The target is a chalcone isomerase domain-containing protein from bacteria, and the site on it poses a mixed chemical problem. One part is greasy and aromatic: strand and loop residues Phe43, Phe44, Trp45, Ile47 and Tyr48. Beside it run helices full of charge, where the acids Glu80, Glu87, Glu88 and Glu90 sit among the bases Arg84 and Lys91. A binder has to cover the greasy part without leaving charges badly matched. The binder here is a nanobody, which reaches its target mainly through three loops, CDR1, CDR2 and CDR3. Its residues are numbered sequentially along the chain shown, not by an antibody scheme.

All structures and binding effects below are reasonable estimates from a structure prediction model, not laboratory measurements.

Target sequence: MKILLKDCICASFLFSIVSSFAAEFEDPLQDLRLVGEAQLRVFFWRIYDSSIYTTSGSYEGVEPGLALKIEYRRAIDGDEFISRTGEEWEKLGLLSDESSEWLAKLEEFLPSVIRGDVIILKVGDNLESIFHYNFERIGEIKTPQFTRDFLSIWLSEKSSYPKLQQQLIGR

Starting nanobody, the first parent: QVQLVESGGGLVQPGGSLRLSCAASRSISPLEAVGWYRQAPGKERESVASHLSGSPPVYADSVKGRFTISRDNAKNTVYLQMNSLKPEDTAVYYCTTPSIFLGSYSWGQGTQVTVSS

Here is the predicted structure of the unmutated complex.
């Protein structure tokens, strides 16, 4: 009698825990199709592998369901993410009064990365940017213009790395 | 944006030495790669020497043992020491500090190195 009750309680508790964890680790790339992929190299070093996913498997511009995945091959300090984001926006002529607010928001949740770490930006239904670090959701920025400006770093035809941009969009 | 100015090129006899300098307008981050490219007439730019903090310097096979990259962080300056120069080292030499975030490269005017007797 005592053993059967303990076993029933433990099974119920474990089922609840498993269900909760499964919901938290939903794959942001689930049901998406690969559009293209590119490797960033600087001099003799591989820096990261990048890829674009969409629901259709083609790139039609920034749209709900688009995902950018970056798998790092080297450590990068989080402050460098912020500094380089601002520099790339400046090169693209995208700096605005809102840019500093967006950089501050990124700084709140974007981590430093080590080799093998994965960052994913998933575009939500309202064009929000939803960030995952190693398949855990870490933050979001709801402003659609942020999503367009941030993804322009990789996907604009005026990108600082035009070969990488072409490969990412499947060309 | 960082501005980079190359200097120290010139005409030198085979077997001679030159030291190239690259002055940066700001501090170079430890996470910025630094290095030298060169372009000979009618050829594509090629990487010559590079360094990323936390890694050993890397050189093209054609210059290993003859060229040495270094930097002086206090002066925001990158150097390329070129020894035992050969006529095939004749090129315009470019310094660059591409971000490892996106690998963007900017090219200045460079500095001409001519190895001829």
């Amino acid at each position: 009698m005592k053993i059967l009750l303990k076993d029933c309680i433990c099974a119920s508790f474990l089922f609840s825990i498993v269900s909760s964890f499964a919901a938290e680790f939903e794959d942001p790339l689930q049901d998406l199709r690969l559009v293209g992929e590119a490797q960033l190299r600087v001099f003799f070093w591989r820096i990261y592998d990048s890829s674009i996913y969409t629901t259709s498997g083609s790139y039609e511009g920034v749209e709900p369901g688009l995902a950018l995945k970056i798998e790092y091959r080297r450590a990068i300090d989080g402050d460098e993410f912020i500094s380089r984001t601002g520099e790339e926006w400046e090169k693209l002529g995208l700096l605005s009064d809102e840019s500093s607010e967006w950089l501050a928001k990124l700084e709140e949740f974007l981590p430093s990365v080590i080799r093998g770490d994965v960052i994913i930006l998933k575009v939500g239904d309202n064009l929000e940017s939803i960030f995952h670090y190693n398949f855990e959701r870490i933050g979001e920025i709801k402003t659609p213009q942020f999503t367009r400006d941030f993804l322009s770093i990789w996907l604009s035809e005026k990108s600082s790395y035009p070969k990488l941009q072409q490969q990412l969009i499947g060309r | 944006q960082v501005q980079l100015v190359e200097s120290g090129g010139g005409l030198v006899q085979p077997g001679g030495s030159l030291r190239l300098s690259c002055a940066a307008s700001r501090s170079i981050s430890p996470l910025e790669a630094v290095g030298w490219y060169r372009q000979a007439p009618g050829k594509e730019r090629e990487s010559v020497a590079s360094h990323l903090s936390g890694s050993p310097p890397v050189y093209a096979d054609s210059v290993k043992g003859r060229f040495t990259i270094s930097r002086d962080n206090a002066k925001n300056t990158v150097y390329l020491q070129m020894n035992s120069l050969k006529p095939e080292d004749t090129a315009v030499y470019y310094c660059t500090t591409p971000s490892i975030f996106l690998g963007s490269y900017s090219w200045g005017q460079g500095t001409q190195v001519t190895v001829s007797s």

Each step changes the current parent, and a variant becomes the new parent only if it is predicted to bind better.

Q: Gly35 lies in the binder's CDR1 and Leu52 in its CDR2. The parent's placement on the target is too uncertain to say what either one touches. Assume G35R/L52T were introduced. Is binding to the target predicted to drop?

A: Yes, it's predicted to drop. The variant has no reliable placement either, so there are no contacts to explain the result, and the two mutations can't be told apart. The parent stays as it was.

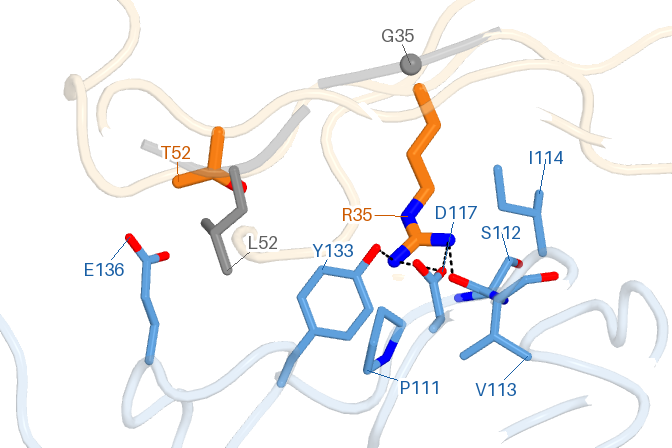
The G35R/L52T variant with the old binder laid onto its pose, near target residues Pro111, Asp117, Tyr133 and Glu136; old side chains are gray, new ones orange and the target's residues blue. Dashes in these pictures mark polar contacts in a single prediction; a bond that most other predictions lack is treated as absent in the text.

Q: Ser104 sits in the binder's CDR3, again with no dependable contacts in the parent. What is the expected affinity change for the S104E variant?

A: A large increase. The model now places the binder with confidence, and Glu104 forms a salt bridge with the target's Lys91 while resting against its Ser160. A likely reason is charge: an acid can pair with Lys91, and a neutral serine can't. S104E is carried forward into the new parent.

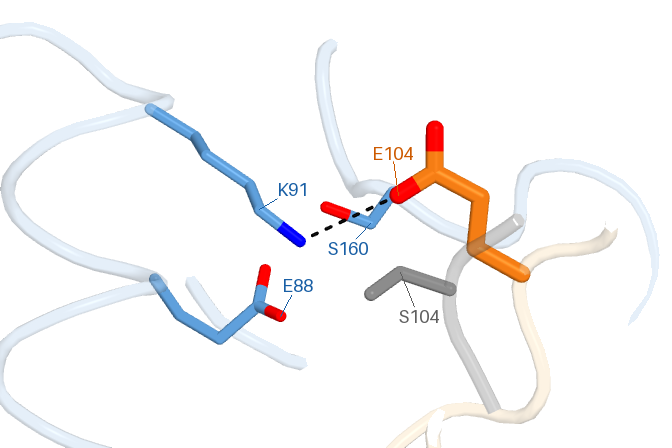
Close-up of S104E with target residues Glu88, Lys91 and Ser160.

Q: At the start of CDR3, the binder's Thr96 lies against the target's Phe43. How's binding affected by T96M?

A: Very negatively, by prediction. The confident placement is lost, so no new contacts can be read for Met96. Size may be the trouble, since methionine is longer than threonine and may not fit where Thr96 sat. The parent keeps Thr96.

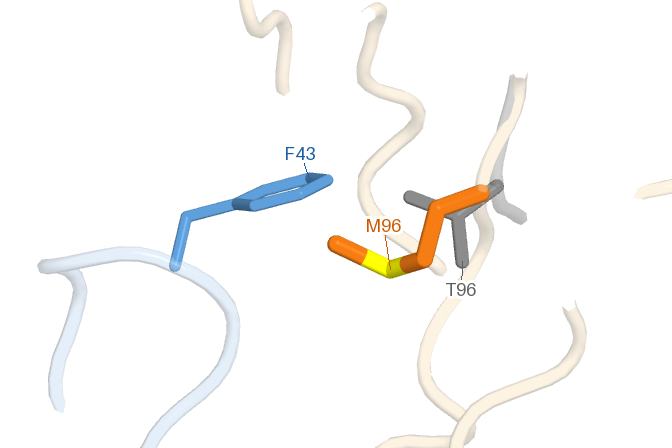
Close-up of T96M, laid onto the earlier design's pose, with target residue Phe43.

Q: Two neighbors in CDR3 change together. The binder's Phe101 makes a backbone hydrogen bond to the target's Tyr48 and touches Phe81, Arg84, Glu88 and Trp154. Its Leu102 touches Glu88, Ile153 and Trp154. Would the binder bind better or worse after F101I/L102T?

A: Better, according to the model. Ile101 keeps the backbone hydrogen bond and all of Phe101's neighbors, and adds Thr85. Thr102 keeps only Glu88. Elsewhere, the binder's Gln1 gains a backbone hydrogen bond to Glu90, while Tyr105 loses its hydrogen bond to the backbone of Phe43. One plausible factor is polarity, as threonine should be more at ease than leucine beside the charged Glu88. The share of each mutation is unknown, but both enter the new parent.

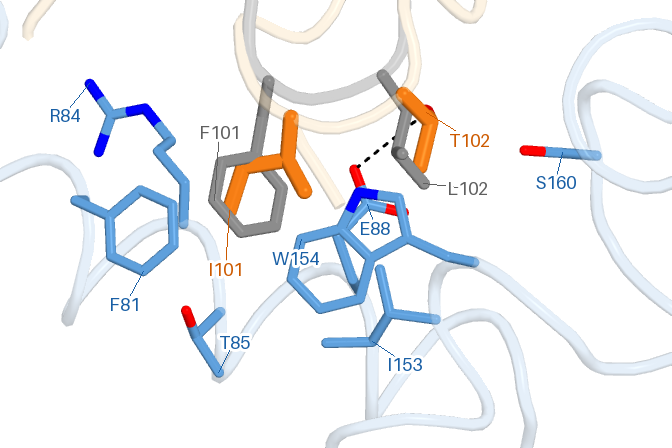
Close-up of F101I/L102T with target residues Phe81, Arg84, Glu88, Trp154 and Ser160.

Q: The binder's Thr102 now rests against the target's Glu88. Should T102P be avoided?

A: Yes, binding is predicted to drop steeply. The model no longer settles on a placement, so Pro102 has no contacts to report. Proline stiffens a backbone, which may keep this part of CDR3 from taking the shape it needs. Thr102 stays in the parent.

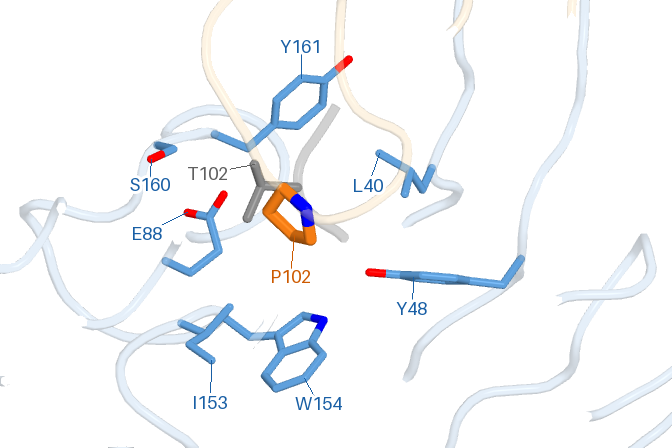
Close-up of T102P with target residues Tyr48, Glu88, Trp154 and Ser160.

Q: In CDR1, the binder's Glu32 forms a salt bridge with the target's Arg84, and its Ala33 sits against Phe43 and Trp45. Tighter or looser binding after E32Y/A33F?

A: Much looser, the model suggests. Tyr32 finds a hydrogen bond to the backbone of Ala75 and touches Ile76 and Glu80, but the salt bridge is gone. Phe33 reaches more of the greasy patch, adding Val42 and Ile47. Meanwhile the binder's Arg26 loses its contacts with Arg84 and Glu87. Perhaps the lost charge pairing outweighs the extra greasy contact, though the bulk of Phe33 could matter as much. The pair isn't adopted.

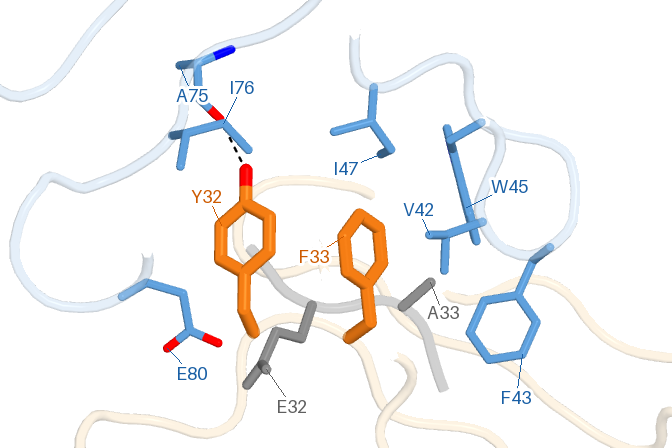
Close-up of E32Y/A33F with target residues Val42, Phe43, Trp45, Ala75 and Glu80.

Q: The binder's Leu52, in CDR2, touches the target's Trp45 and Arg74. Its Ile100, in CDR3, touches Ile76 and Arg84. Assume L52A/I100L were introduced. Is binding predicted to drop?

A: Yes, by a wide margin. Ala52 keeps Trp45 but no longer reaches Arg74, while Leu100 trades Arg84 for Ile47. The binder's Arg26 again comes away from Arg84 and Glu87, even as Tyr105 gains a hydrogen bond to the backbone of Phe43. Alanine's smaller side chain offers less surface, which may be part of the cause, but the two mutations aren't separated here. The parent is unchanged.

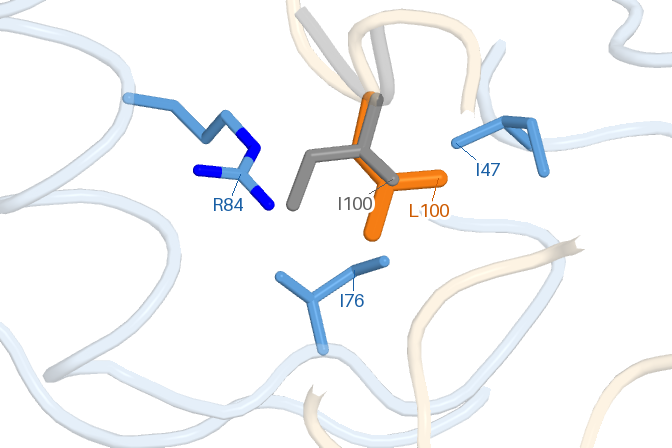
Close-up of I100L with target residues Ile47, Ile76 and Arg84.

Q: Leu31, in the binder's CDR1, lies against the target's Ile76 and Asp77. What is the expected affinity change for the L31S variant?

A: An increase. Ser31 gives up both of those contacts and forms a hydrogen bond to Glu80 instead. The binder's Thr102 also gains a hydrogen bond to Ser160. The likely reason is polarity: serine can hydrogen-bond to an acid, and leucine's side chain can't. L31S joins the parent.

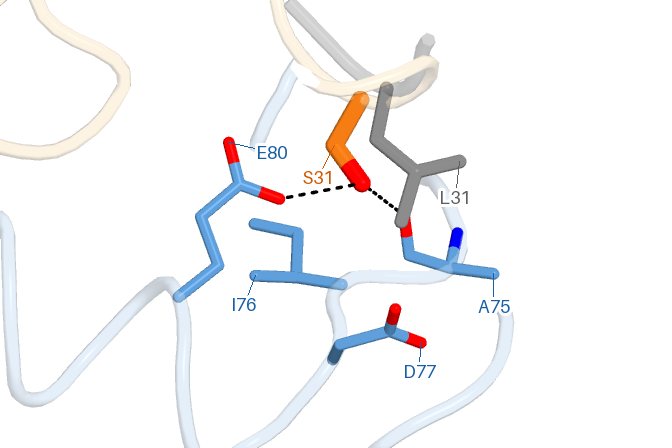
Close-up of L31S with target residues Ala75, Ile76, Asp77 and Glu80.

Q: The binder's Arg26, in CDR1, forms a salt bridge with the target's Glu87, although it also lies close to the like-charged Arg84. How's binding affected by R26N?

A: Negatively, in the model's estimate. Asn26 still makes a hydrogen bond to Glu87 but has no charge to offer it. New hydrogen bonds appear nearby, from Ser27's backbone to Arg84 and from Ser55 to Arg74, yet they don't seem to make up the difference. Losing the charge attraction to Glu87 is the simplest explanation. Arg26 is kept.

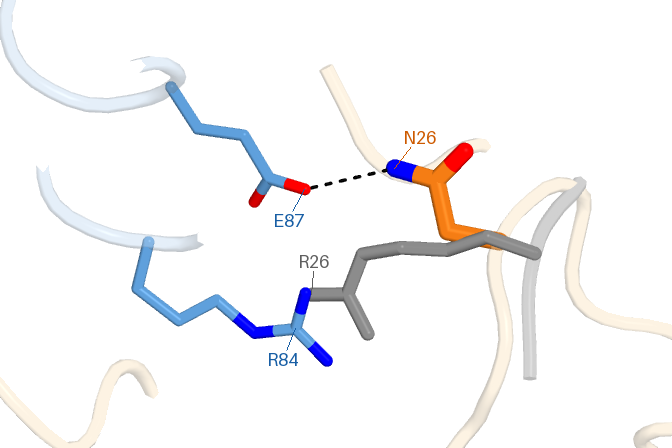
Close-up of R26N with target residues Arg84 and Glu87.

Q: Arg26 is changed again, this time along with the binder's Ile101, which makes a backbone hydrogen bond to Tyr48 and touches Phe81, Arg84, Glu88 and Trp154. Would the binder bind better or worse after R26V/I101A?

A: Far worse, it's predicted. Val26 has no lasting contact with the target. Ala101 keeps the backbone hydrogen bond, but of its side-chain neighbors only Glu88 remains. A lost charge and a lost greasy surface would both be expected to hurt, and this step can't divide the blame. Neither mutation is kept.

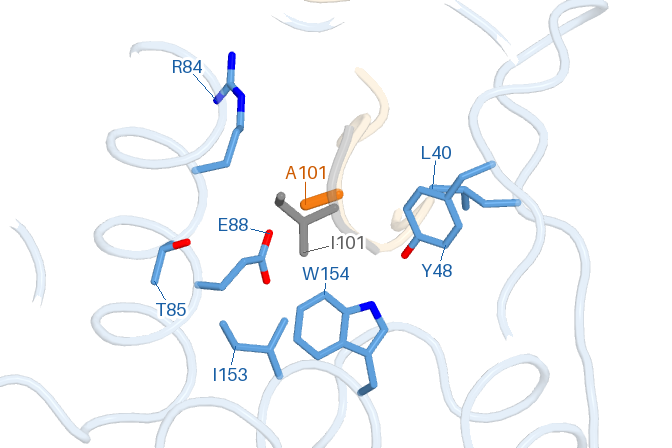
Close-up of I101A with target residues Tyr48, Arg84, Glu88 and Trp154.

Q: The binder's Ile100 touches the target's Ile76, Glu80 and Arg84. Should I100F be avoided?

A: Not necessarily; it's predicted to be neutral. Phe100 holds on to all three neighbors and adds Phe81. Both side chains are greasy, and the added contact brings no visible gain. With nothing won, the parent keeps Ile100.

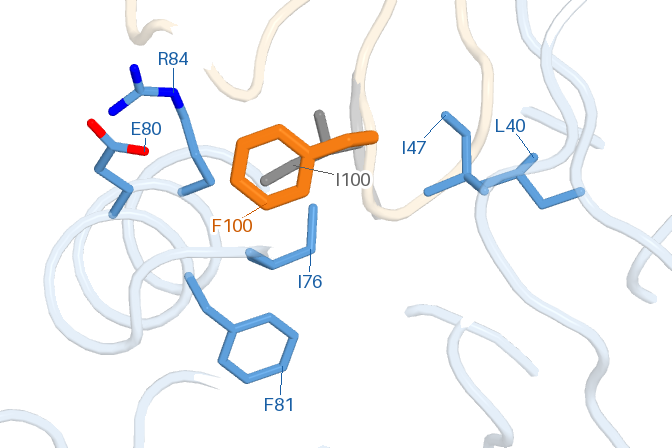
Close-up of I100F with target residues Ile76, Glu80, Phe81 and Arg84.

Q: Near the end of CDR3, the binder's Tyr105 rests against the target's Phe43. Tighter or looser binding after Y105R?

A: Neither, really, as far as the model can tell. Arg105 has only marginal contact with Phe43, while Ile101 picks up Thr85. The aromatic side chain at 105 may simply contribute little. Tyr105 remains in the parent.

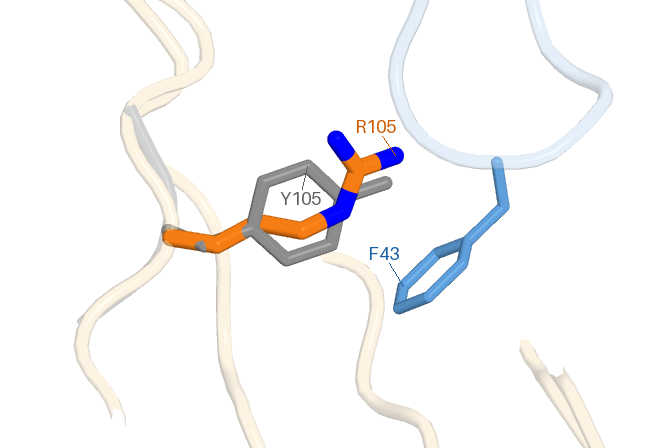
Close-up of Y105R with target residue Phe43.

Q: The binder's Glu104 forms a salt bridge with the target's Lys91 and a hydrogen bond to Ser160, with the like-charged Glu88 close by. Assume E104D were introduced. Is binding predicted to drop?

A: No, it's predicted to stay level. Asp104 keeps the salt bridge and still touches Ser160, though without the hydrogen bond. Aspartate is shorter but carries the same charge, which is probably what counts most here. The parent keeps Glu104.

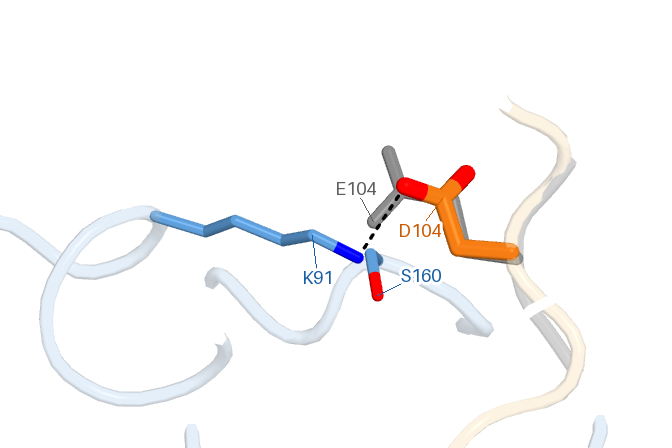
Close-up of E104D with target residues Lys91 and Ser160.

Q: The binder's Ser53, in CDR2, is only marginally in contact with the target's Arg74. What is the expected affinity change for the S53R variant?

A: None to speak of. Arg53 makes no lasting contact with the target. A position that touches so little probably has little to lose. Ser53 stays.

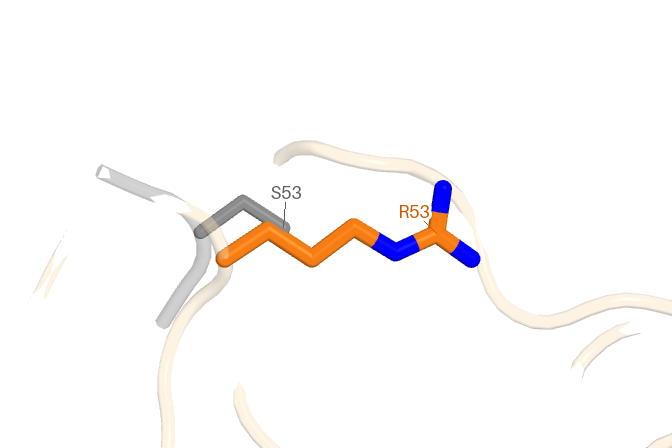
Close-up of S53R, with no target residue close enough to be drawn.

Q: The binder's Ala33 sits against the target's Phe43 and Trp45, and its Tyr105 against Phe43. How's binding affected by A33L/Y105V?

A: Very negatively, by prediction. Leu33 keeps both neighbors and adds Val42, but Val105 has no lasting contact. The binder's Arg26 loses Arg84 and Glu87, and Ser29 comes away from Glu80. Leucine's extra bulk may push CDR1 out of place, though the mutations weren't tested separately. The parent stands.

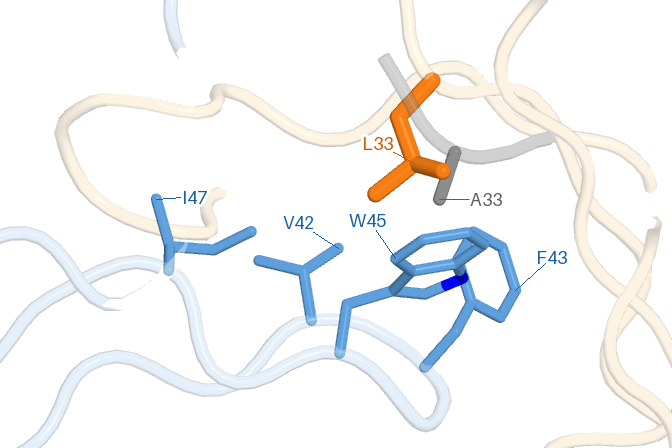
Close-up of A33L with target residues Val42, Phe43, Trp45 and Ile47.

The best design overall is therefore the parent carrying S104E, F101I, L102T and L31S. It is predicted to bind far better than the starting nanobody.

Best design: QVQLVESGGGLVQPGGSLRLSCAASRSISPSEAVGWYRQAPGKERESVASHLSGSPPVYADSVKGRFTISRDNAKNTVYLQMNSLKPEDTAVYYCTTPSIITGEYSWGQGTQVTVSS

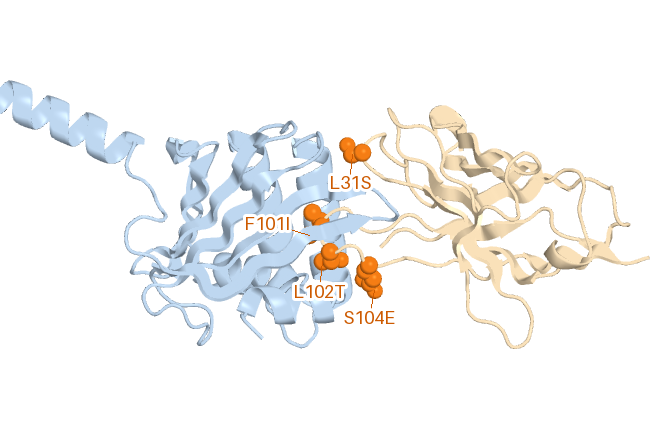
The whole final complex, with the target in pale blue, the binder in pale orange, and the side chains that differ from the start as orange spheres.

What does this target want from a binder? The predictions favor an acid at binder position 104, facing Lys91; glutamate and aspartate do about equally well, and both beat the original serine by inference or direct comparison. They favor arginine at 26, near Glu87, since asparagine alone is worse. At 31, a small polar serine that can hydrogen-bond to Glu80 is preferred to leucine.

The greasy contacts come mostly from CDR3. Position 101 seems to want a side chain large enough to cover Phe81 and Trp154, though alanine there was tried only alongside the loss of Arg26. Position 100 accepts isoleucine or phenylalanine; leucine remains in doubt because it came with L52A. Threonine suits 96, beside Phe43, and 102, beside Glu88 and Ser160.

The clearest things to avoid are methionine at 96 and proline at 102. Larger side chains at 33 look risky, as both attempts fared far worse, but each came with a second mutation. Changes at Leu52 also did badly, always in company, so its own role is unsettled. Positions 53 and 105 look more forgiving, at least toward arginine. More contact with the greasy patch isn't enough by itself: the predictions favor designs that also keep their charges paired.